# Redesigning a minibinder for a YraN family protein

Target, a YraN family protein from Schaalia: MQAQTRRGLGKAGEAFAADLLEESGYQILARNWRAGHNGELDIIAQDDAGTIVICEVKTRVGTLYGTALEAVDPKKLRRLRALAAQWARQYDTSAPIRLDVIALTIPVEYRPQILATSGPIDFDQFKVHVTWVEGVS

Starting binder, 80 residues: MVEIEVDYPRGASKEAKEVFKEIKKLFRSLDGGVAEFTFDPNDDEPGTLIVVVKSEKDAEKVKKVIKKLSDPSLVKLKYL

Predicted starting complex, target first:
Amino acid sequence: MQAQTRRGLGKAGEAFAADLLEESGYQILARNWRAGHNGELDIIAQDDAGTIVICEVKTRVGTLYGTALEAVDPKKLRRLRALAAQWARQYDTSAPIRLDVIALTIPVEYRPQILATSGPIDFDQFKVHVTWVEGVS
Amino acid sequence: MVEIEVDYPRGASKEAKEVFKEIKKLFRSLDGGVAEFTFDPNDDEPGTLIVVVKSEKDAEKVKKVIKKLSDPSLVKLKYL
């Protein structure tokens, strides 16, 4: 899959996840927050109890096989925690912080349409399989 | 772990989406969990909502919300 298409798919996946978070009662505080050269947080949201939720979004085209439980690579989790701490320091927050993962899988039959797209990818026209894991640890 | 599975017939994806969102709101009072669903914009296939929680107590809370918002005969319990 071309790098441009993969970037567009990821951007569309983040937009879908942000909408899902808002529809689920979260307020989006930031998207694609960059910690200089240390990395980037996909979505930072806050629930109505004040908990900061840092949401990693994974988007892929593939089959829908797998369990409802999805493990996060320990090295990736450690990096996300470090970036979350940097967010907390920069914004001087004492709010509780939780890490979530939203995995989005687009069924493989849509791959030709996605590869043929040269502009923005619109997730509203696809089946989207969502696995939302709260509190990865 | 307790897995709760709800099967939705073709044409019920709007109902399933609302249940998914209410379950996510409920998770704020639970000890974490997983919610899984396929959003189908054309609502032309049957769908399954899967919710995994850590205790039977949390599973009963989830089941209560599902039954309030959908046909109770659709609810299945599985153990992981």
């Amino acid at each position: 899959m071309q790098a441009q298409t993969r970037r567009g798919l990821g951007k569309a996946g983040e937009a879908f996840a942000a909408d899902l978070l808002e529809e689920s009662g979260y307020q989006i505080l930031a998207r694609n927050w960059r910690a200089g050269h240390n990395g980037e947080l996909d979505i930072i949201a806050q629930d109505d109890a004040g908990t900061i939720v840092i949401c990693e979004v994974k988007t892929r085209v593939g089959t829908l096989y797998g369990t409802a439980l999805e493990a996060v690579d320990p090295k990736k989790l450690r990096r996300l925690r470090a970036l979350a701490a940097q967010w907390a320091r920069q914004y001087d927050t004492s709010a509780p912080i939780r890490l979530d993962v939203i995995a989005l899988t687009i069924p493989v039959e849509y791959r030709p349409q996605i590869l043929a797209t040269s502009g923005p990818i619109d997730f509203d026209q696809f089946k989207v399989h969502v696995t939302w894991v709260e509190g990865v640890s | 772990m307790v897995e709760i599975e709800v099967d939705y017939p073709r044409g019920a994806s709007k109902e399933a989406k609302e249940v998914f969102k209410e379950i996510k709101k409920l998770f704020r009072s639970l000890d974490g969990g997983v919610a899984e669903f396929t959003f189908d914009p054309n609502d032309d296939e049957p769908g399954t909502l899967i919710v995994v929680v850590k205790s039977e107590k949390d599973a009963e809370k989830v089941k209560k919300v599902i039954k309030k918002l959908s046909d109770p005969s659709l609810v299945k319990l599985k153990y992981l």

The target's site combines a helix bearing F16, L20 and E23 with a strand spanning V128 to E134. The binder pairs its second strand with that strand and lays its first helix alongside. All structures and outcomes here come from computation, not measurement.

Each step modifies the running best, initially the starting binder, and replacements are discarded unless stated otherwise. Residues are the binder's unless marked as the target's.

## Step 1

Problem: What follows from K to I at position 24, A to R at 35 and D to Y at 44?

Solution: The variant ranks far worse. On the helix, I24 still meets target W132 but cannot keep lysine's salt bridge to target E134. On the strand, R35 loses the backbone hydrogen bond to target W132. Either loss could matter; loop residue Y44 makes no lasting contact.

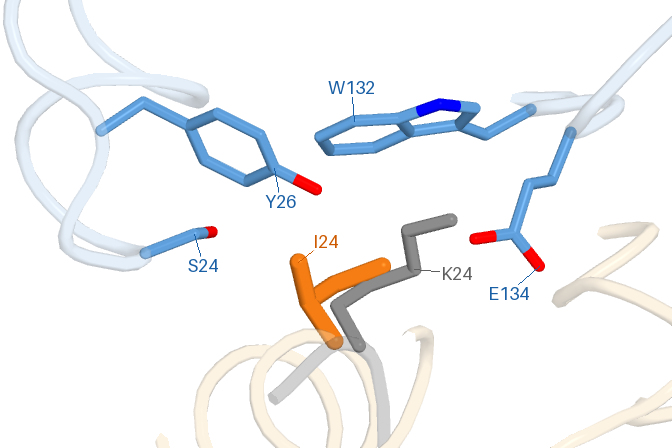
K to I at position 24 near target W132 and E134, with the old side chain gray, the new orange and target residues blue. Dashes in these pictures mark polar contacts in a single prediction; the text follows the consensus of the predictions, so the two can differ.

## Step 2

Problem: How do K to Y at position 24 and E to F at 36 fare?

Solution: They score far below the running best, with no reliable placement. Aromatic rings displace K24's charge and the carboxylate that hydrogen-bonded to target H129 and T131, perhaps removing polar anchors.

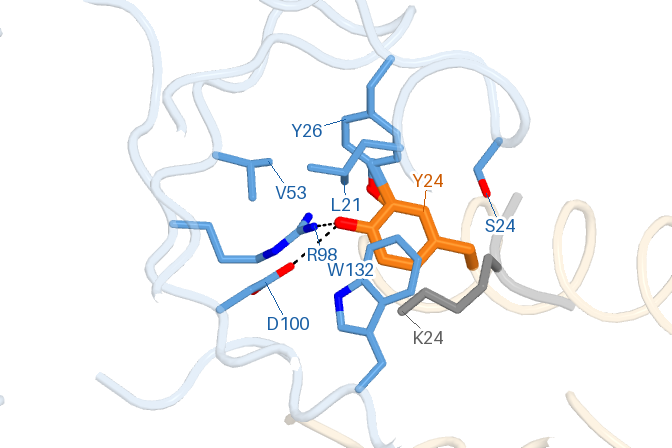
K to Y at position 24, with target Y26 and W132.

## Step 3

Problem: What about R to V at position 28, in a loop, and F to Y at 39, on the strand?

Solution: The predicted effect is negative. Valine still touches target D47 but lacks arginine's bonds to target D48 and the target S24 backbone. Y39 keeps target F16 but loses target V130. Neither replacement is isolated.

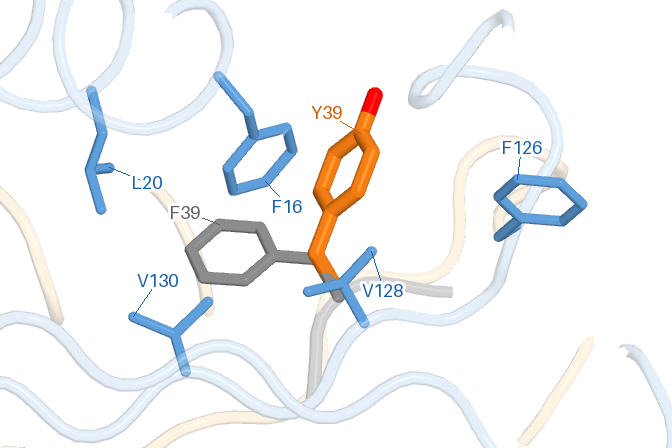
F to Y at position 39, with target F16 and V130.

## Step 4

Problem: What do F to R at position 37 and L to I at 80 do?

Solution: The design ranks worse. Strand position 37 keeps its backbone bond to target V130, and terminal position 80 stays off the interface. E36 stops packing against target H129, but the contacts offer little explanation.

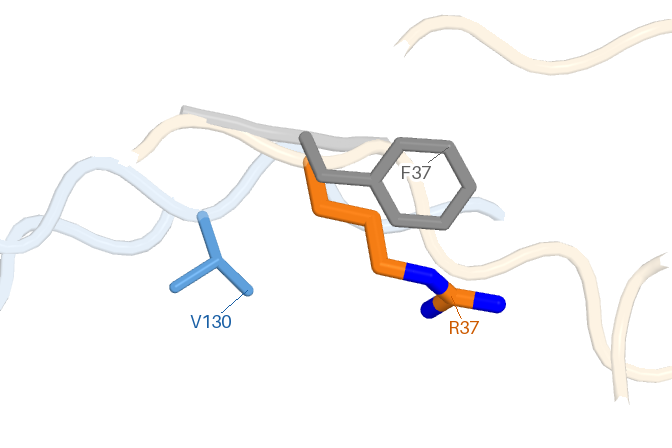
F to R at position 37, with target V130.

## Step 5

Problem: How do K to R at position 25, F to Y at 39 and P to K at 41 compare?

Solution: They come out behind in the prediction. R25 and K41 gain salt bridges to target D48 and D124, and Y39 hydrogen-bonds to target E23. However, proline's packing along target Q125 to K127 disappears, as does F20's against target L20. The new polar bonds may not repay that loss.

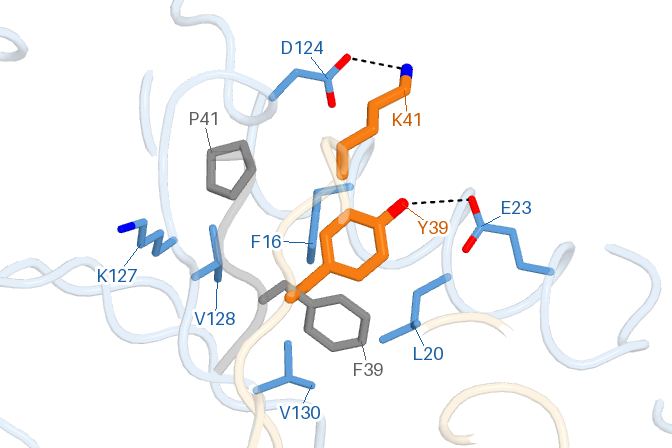
F to Y at position 39 and P to K at 41, with target E23 and D124.

## Step 6

Problem: What follows from G to L at position 33 and V to I at 34, where the strand begins?

Solution: The ranking is essentially unchanged. L33 preserves the backbone bond to target E134, and isoleucine, branched and nonpolar like valine, still rests on target V133.

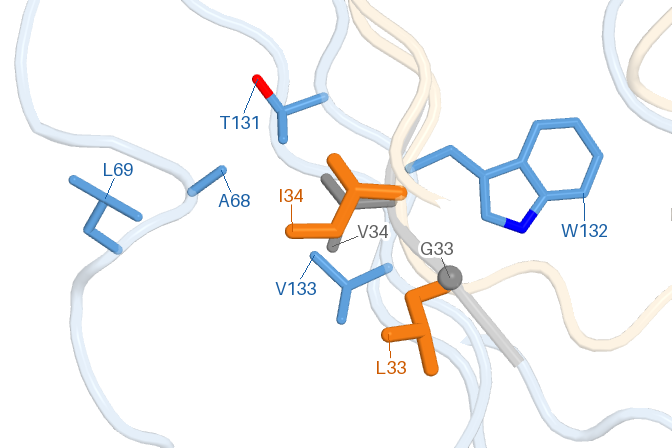
G to L at position 33 and V to I at 34, with target L69 and V133.

## Step 7

Problem: What about K to Q at position 24 and A to L at 35?

Solution: This pair scores above the running best and is carried forward. Q24 trades the salt bridge for hydrogen bonds to target Y26 and E134, while lying against target Y26 and W132. A neutral amide plausibly suits this partly aromatic, partly polar spot. L35 retains the backbone bond to target W132 and may also contribute.

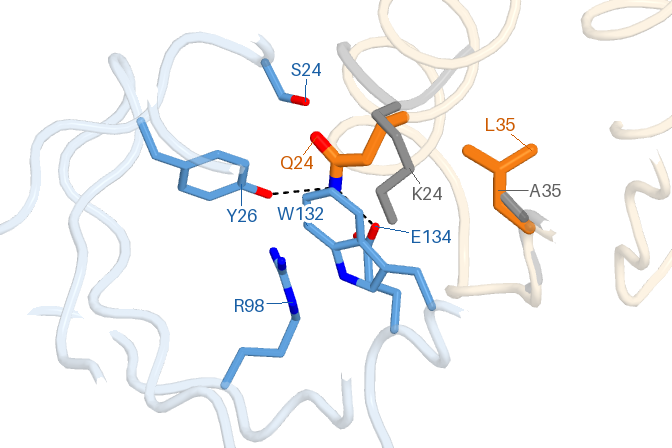
K to Q at position 24 and A to L at 35, with target Y26, W132 and E134.

## Step 8

Problem: Along the strand, what do L to I at position 35, E to Q at 36 and F to M at 37 do?

Solution: The variant scores about level. Backbone bonds to target W132 and V130 survive the new side chains, which may explain the tolerance. Q36 leaves target H129 but still bonds to target T131 and reaches target L64 and T67.

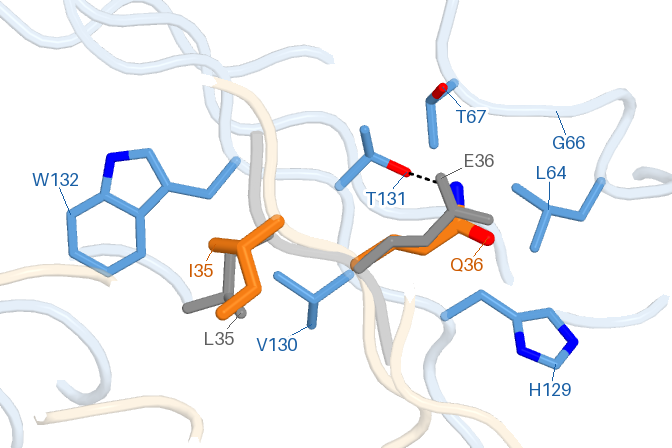
L to I at position 35 and E to Q at 36, with target H129 and T131.

## Step 9

Problem: How do K to R at position 17 and D to W at 40 fare?

Solution: They rank far worse. Despite keeping the positive charge, helix residue R17 loses the salt bridge to target E23. Loop residue W40 still touches target K127 but offers it no opposite charge. Weaker charge pairing is a plausible cause.

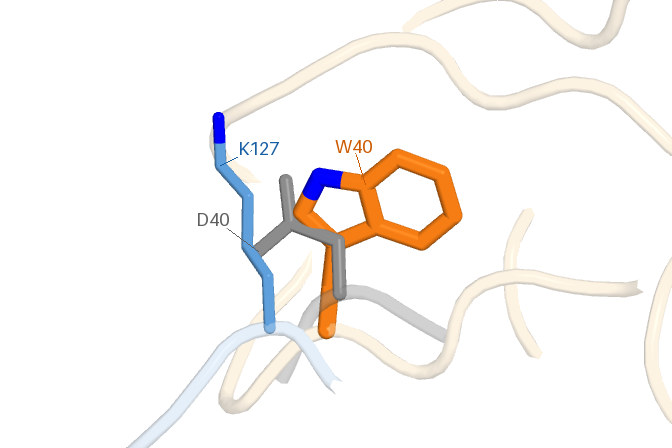
D to W at position 40, with target K127.

## Step 10

Problem: What follows from F to L at position 20, G to T at 33 and E to D at 36?

Solution: The prediction puts this variant behind. F20 reached from the helix to target L20 and W132, whereas the smaller leucine only grazes the former. T33 and D36 preserve their predecessors' bonds, so lost packing seems the likelier cause.

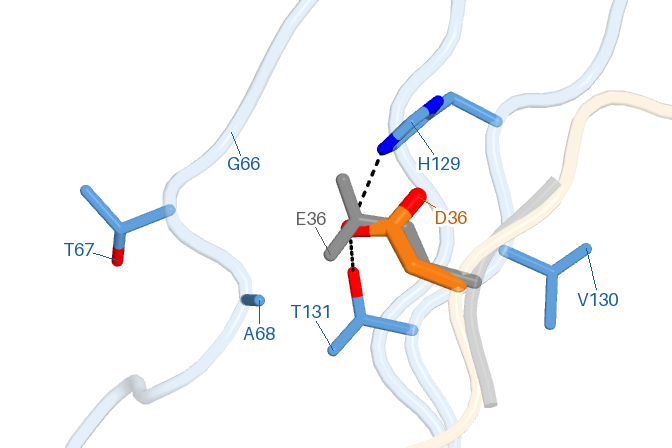
E to D at position 36, with target H129 and T131.

## Step 11

Problem: What about E to D at position 18, T to G at 38 and F to D at 39?

Solution: The predicted effect is strongly negative, and the binder's placement is uncertain. E18 had no stable contact, but T38 hydrogen-bonded to target H129 and F39 covered target V130. Glycine may loosen the strand, while aspartate brings charge to a nonpolar patch.

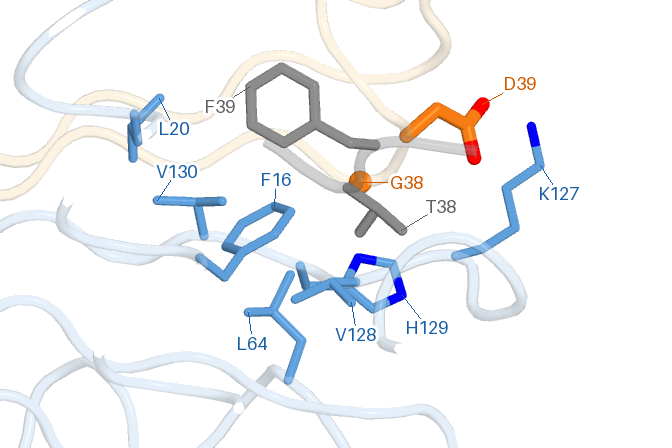
T to G at position 38 and F to D at 39, with target H129 and V130.

## Step 12

Problem: What do K to R at position 25 and S to G at 29 do, around the helix's end?

Solution: The design ranks about the same. Arginine, like lysine, only brushes the target, and position 29 remains unengaged. Q24 loses its bond to target E134 without evident cost.

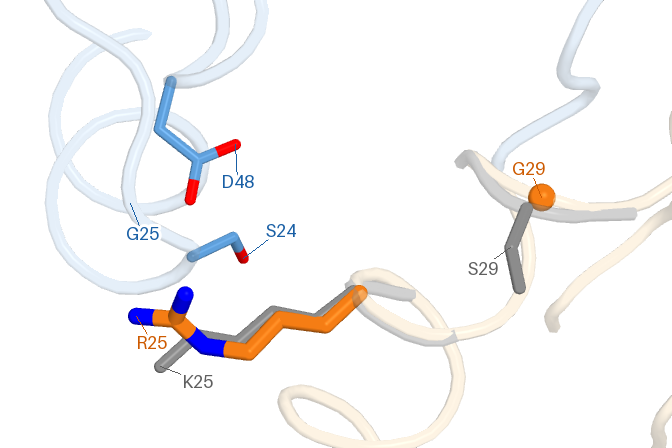
K to R at position 25 and S to G at 29, with target S24 and D48.

## Step 13

Problem: How do Q to F at position 24 and P to E at 41 compare?

Solution: They score far below the running best. F24 nestles against target L21, S24, Y26 and W132 but lacks the amide's hydrogen bonds. E41 gives up proline's packing and sits near target D124, where like charges probably repel. Either could be responsible.

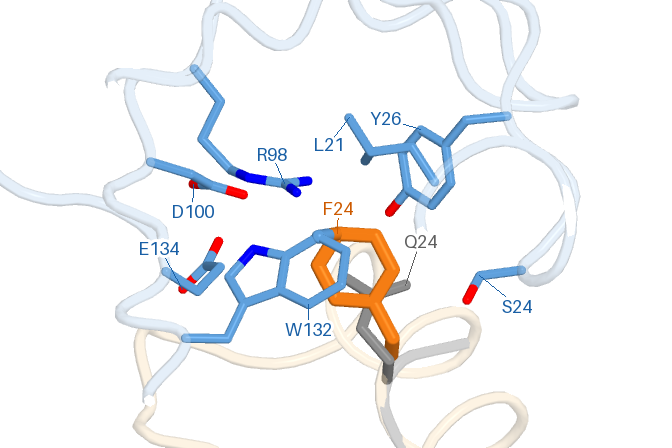
Q to F at position 24, with target Y26 and W132.

## Step 14

Problem: In the loops, what follows from G to R at position 32 and P to A at 41?

Solution: The variant comes out far behind in the prediction. R32 forms a salt bridge with target E134 but approaches the positive target R98. A41 loses proline's contacts. The binder shifts, and several helix contacts go too.

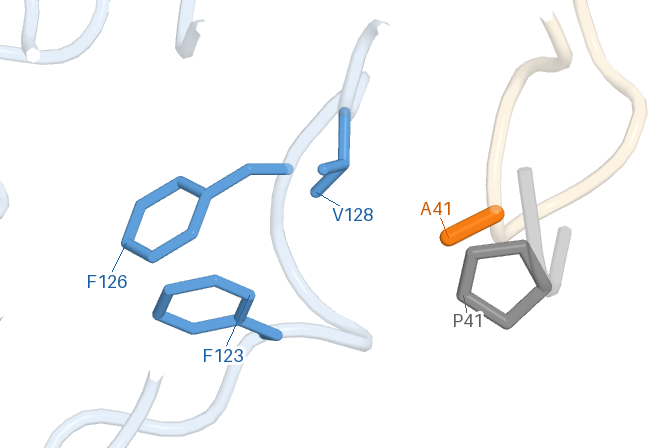
P to A at position 41, with target F126 and V128 and the old binder overlaid on the new pose.

## Step 15

Problem: What about Q to T at position 24, V to D at 34 and P to W at 41?

Solution: The design ranks far worse, and no dependable complex emerges. Threonine may be too short for glutamine's bonds, aspartate too polar for target V133, and tryptophan too bulky for proline's place.

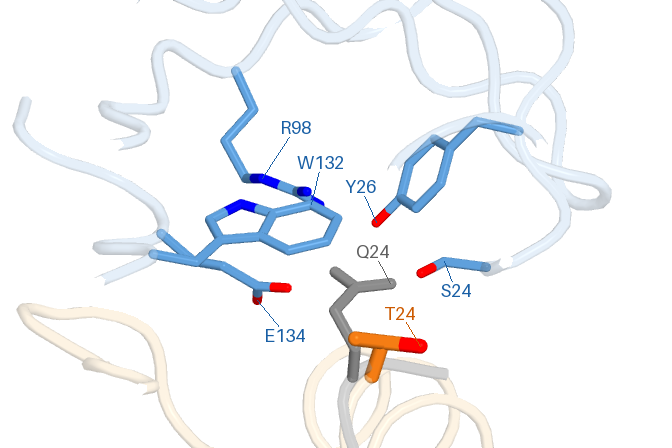
Q to T at position 24, with target Y26 and E134.

## Step 16

Problem: How do K to Q at position 17, F to M at 27 and F to G at 39 fare?

Solution: They score far below the running best, leaving the pose unresolved. The charge that paired with target E23 is gone, as are the rings that met target E134 and V130. Any of these losses might contribute.

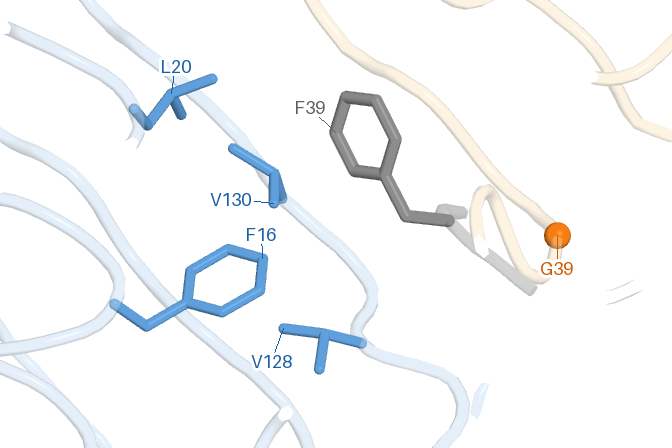
F to G at position 39, overlaid on the earlier pose, with target F16 and V130.

## Step 17

Problem: What do F to K at position 20, P to L at 41 and E to A at 45 do?

Solution: The predicted effect is large and negative. Charged K20 abandons the hydrophobic contact with target L20 and W132, L41 meets only target D124, and loop residue A45 cannot form a salt bridge with target K127. These losses probably add up.

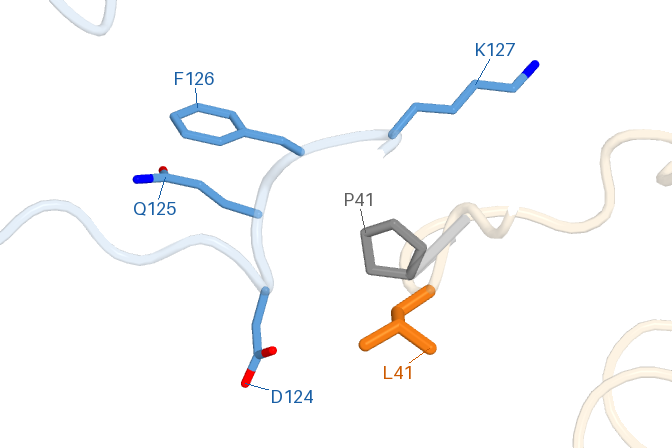
P to L at position 41, with target D124 through K127.

## Step 18

Problem: What follows from K to R at position 25, S to G at 29 and G to L at 33?

Solution: The variant ranks far better and becomes the running best. G29 gains a backbone hydrogen bond to target E134, and L33 adds packing there while F27 withdraws. R25 remains marginal. Elsewhere, F20 reaches target V130 and D44 pairs with target K127.

Only L33 separates this from step 12, so leucine makes the difference here. Yet it brought no gain with different companions in step 6, suggesting that its benefit depends on nearby residues, perhaps the flexible G29.

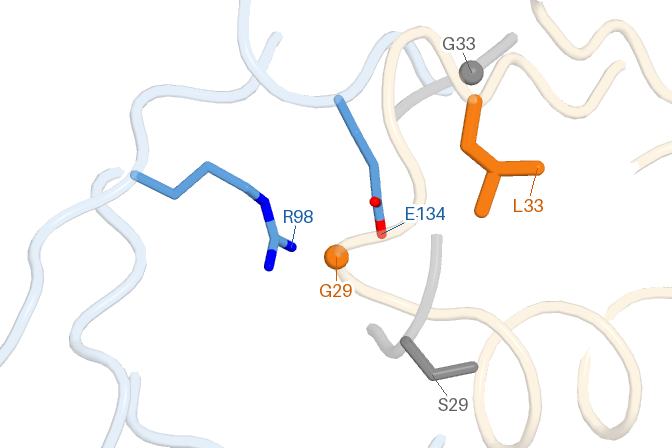
S to G at position 29 and G to L at 33, with target R98 and E134.

## Step 19

Problem: What about F to L at position 20, Q to T at 24 and L to F at 33?

Solution: The design scores far below the running best. F33 retains leucine's contacts with target E134. However, position 20 loses target L20, V130 and W132, and T24 scarcely reaches target Y26 and E134. The shortened helix side chains are the likelier cause.

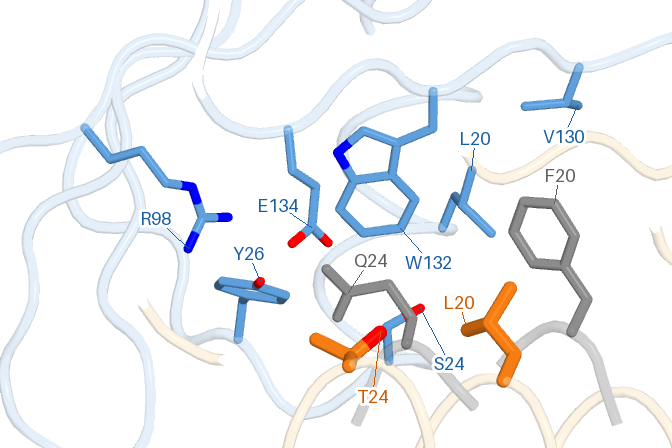
F to L at position 20 and Q to T at 24, with target L20, Y26 and W132.

## What the predictions favor

The best design comes from step 18 and ranks far better than the start, carrying Q24, R25, G29, L33 and L35.

Final binder: MVEIEVDYPRGASKEAKEVFKEIQRLFRGLDGLVLEFTFDPNDDEPGTLIVVVKSEKDAEKVKKVIKKLSDPSLVKLKYL

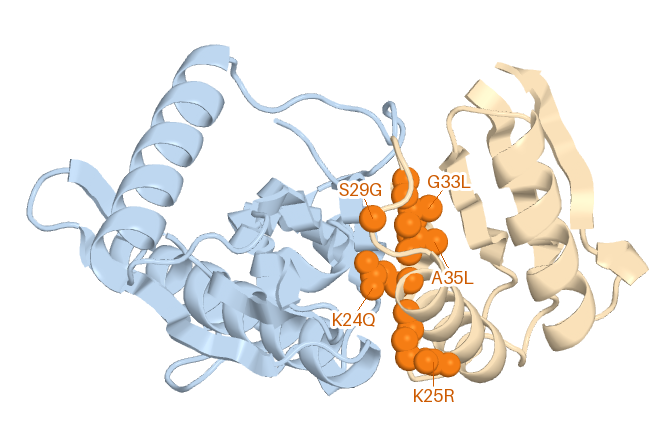
The final complex, with the target pale blue, the binder pale orange and side chains differing from the start as orange spheres.

The predictions favor backbone pairing from binder positions 33, 35, 37 and 39 to target E134, W132, V130 and V128. Some nonpolar exchanges are tolerated at 34, 35 and 37. Phenylalanines at 20 and 39 cover the target's hydrophobic patch of F16, L20, V130 and W132, while P41 fits against target Q125 to K127.

Around target E134, the preferred combination is an amide at 24, glycine at 29 and leucine at 33. Complementary charges line the rim: K21 faces target E23, R28 faces target D48, and D44 and E45 face target K127.

The predictions argue against shrinking F20, replacing F39 or P41, charging nonpolar strand positions, and bringing like charges together. Because every step combined replacements, these preferences remain inferences.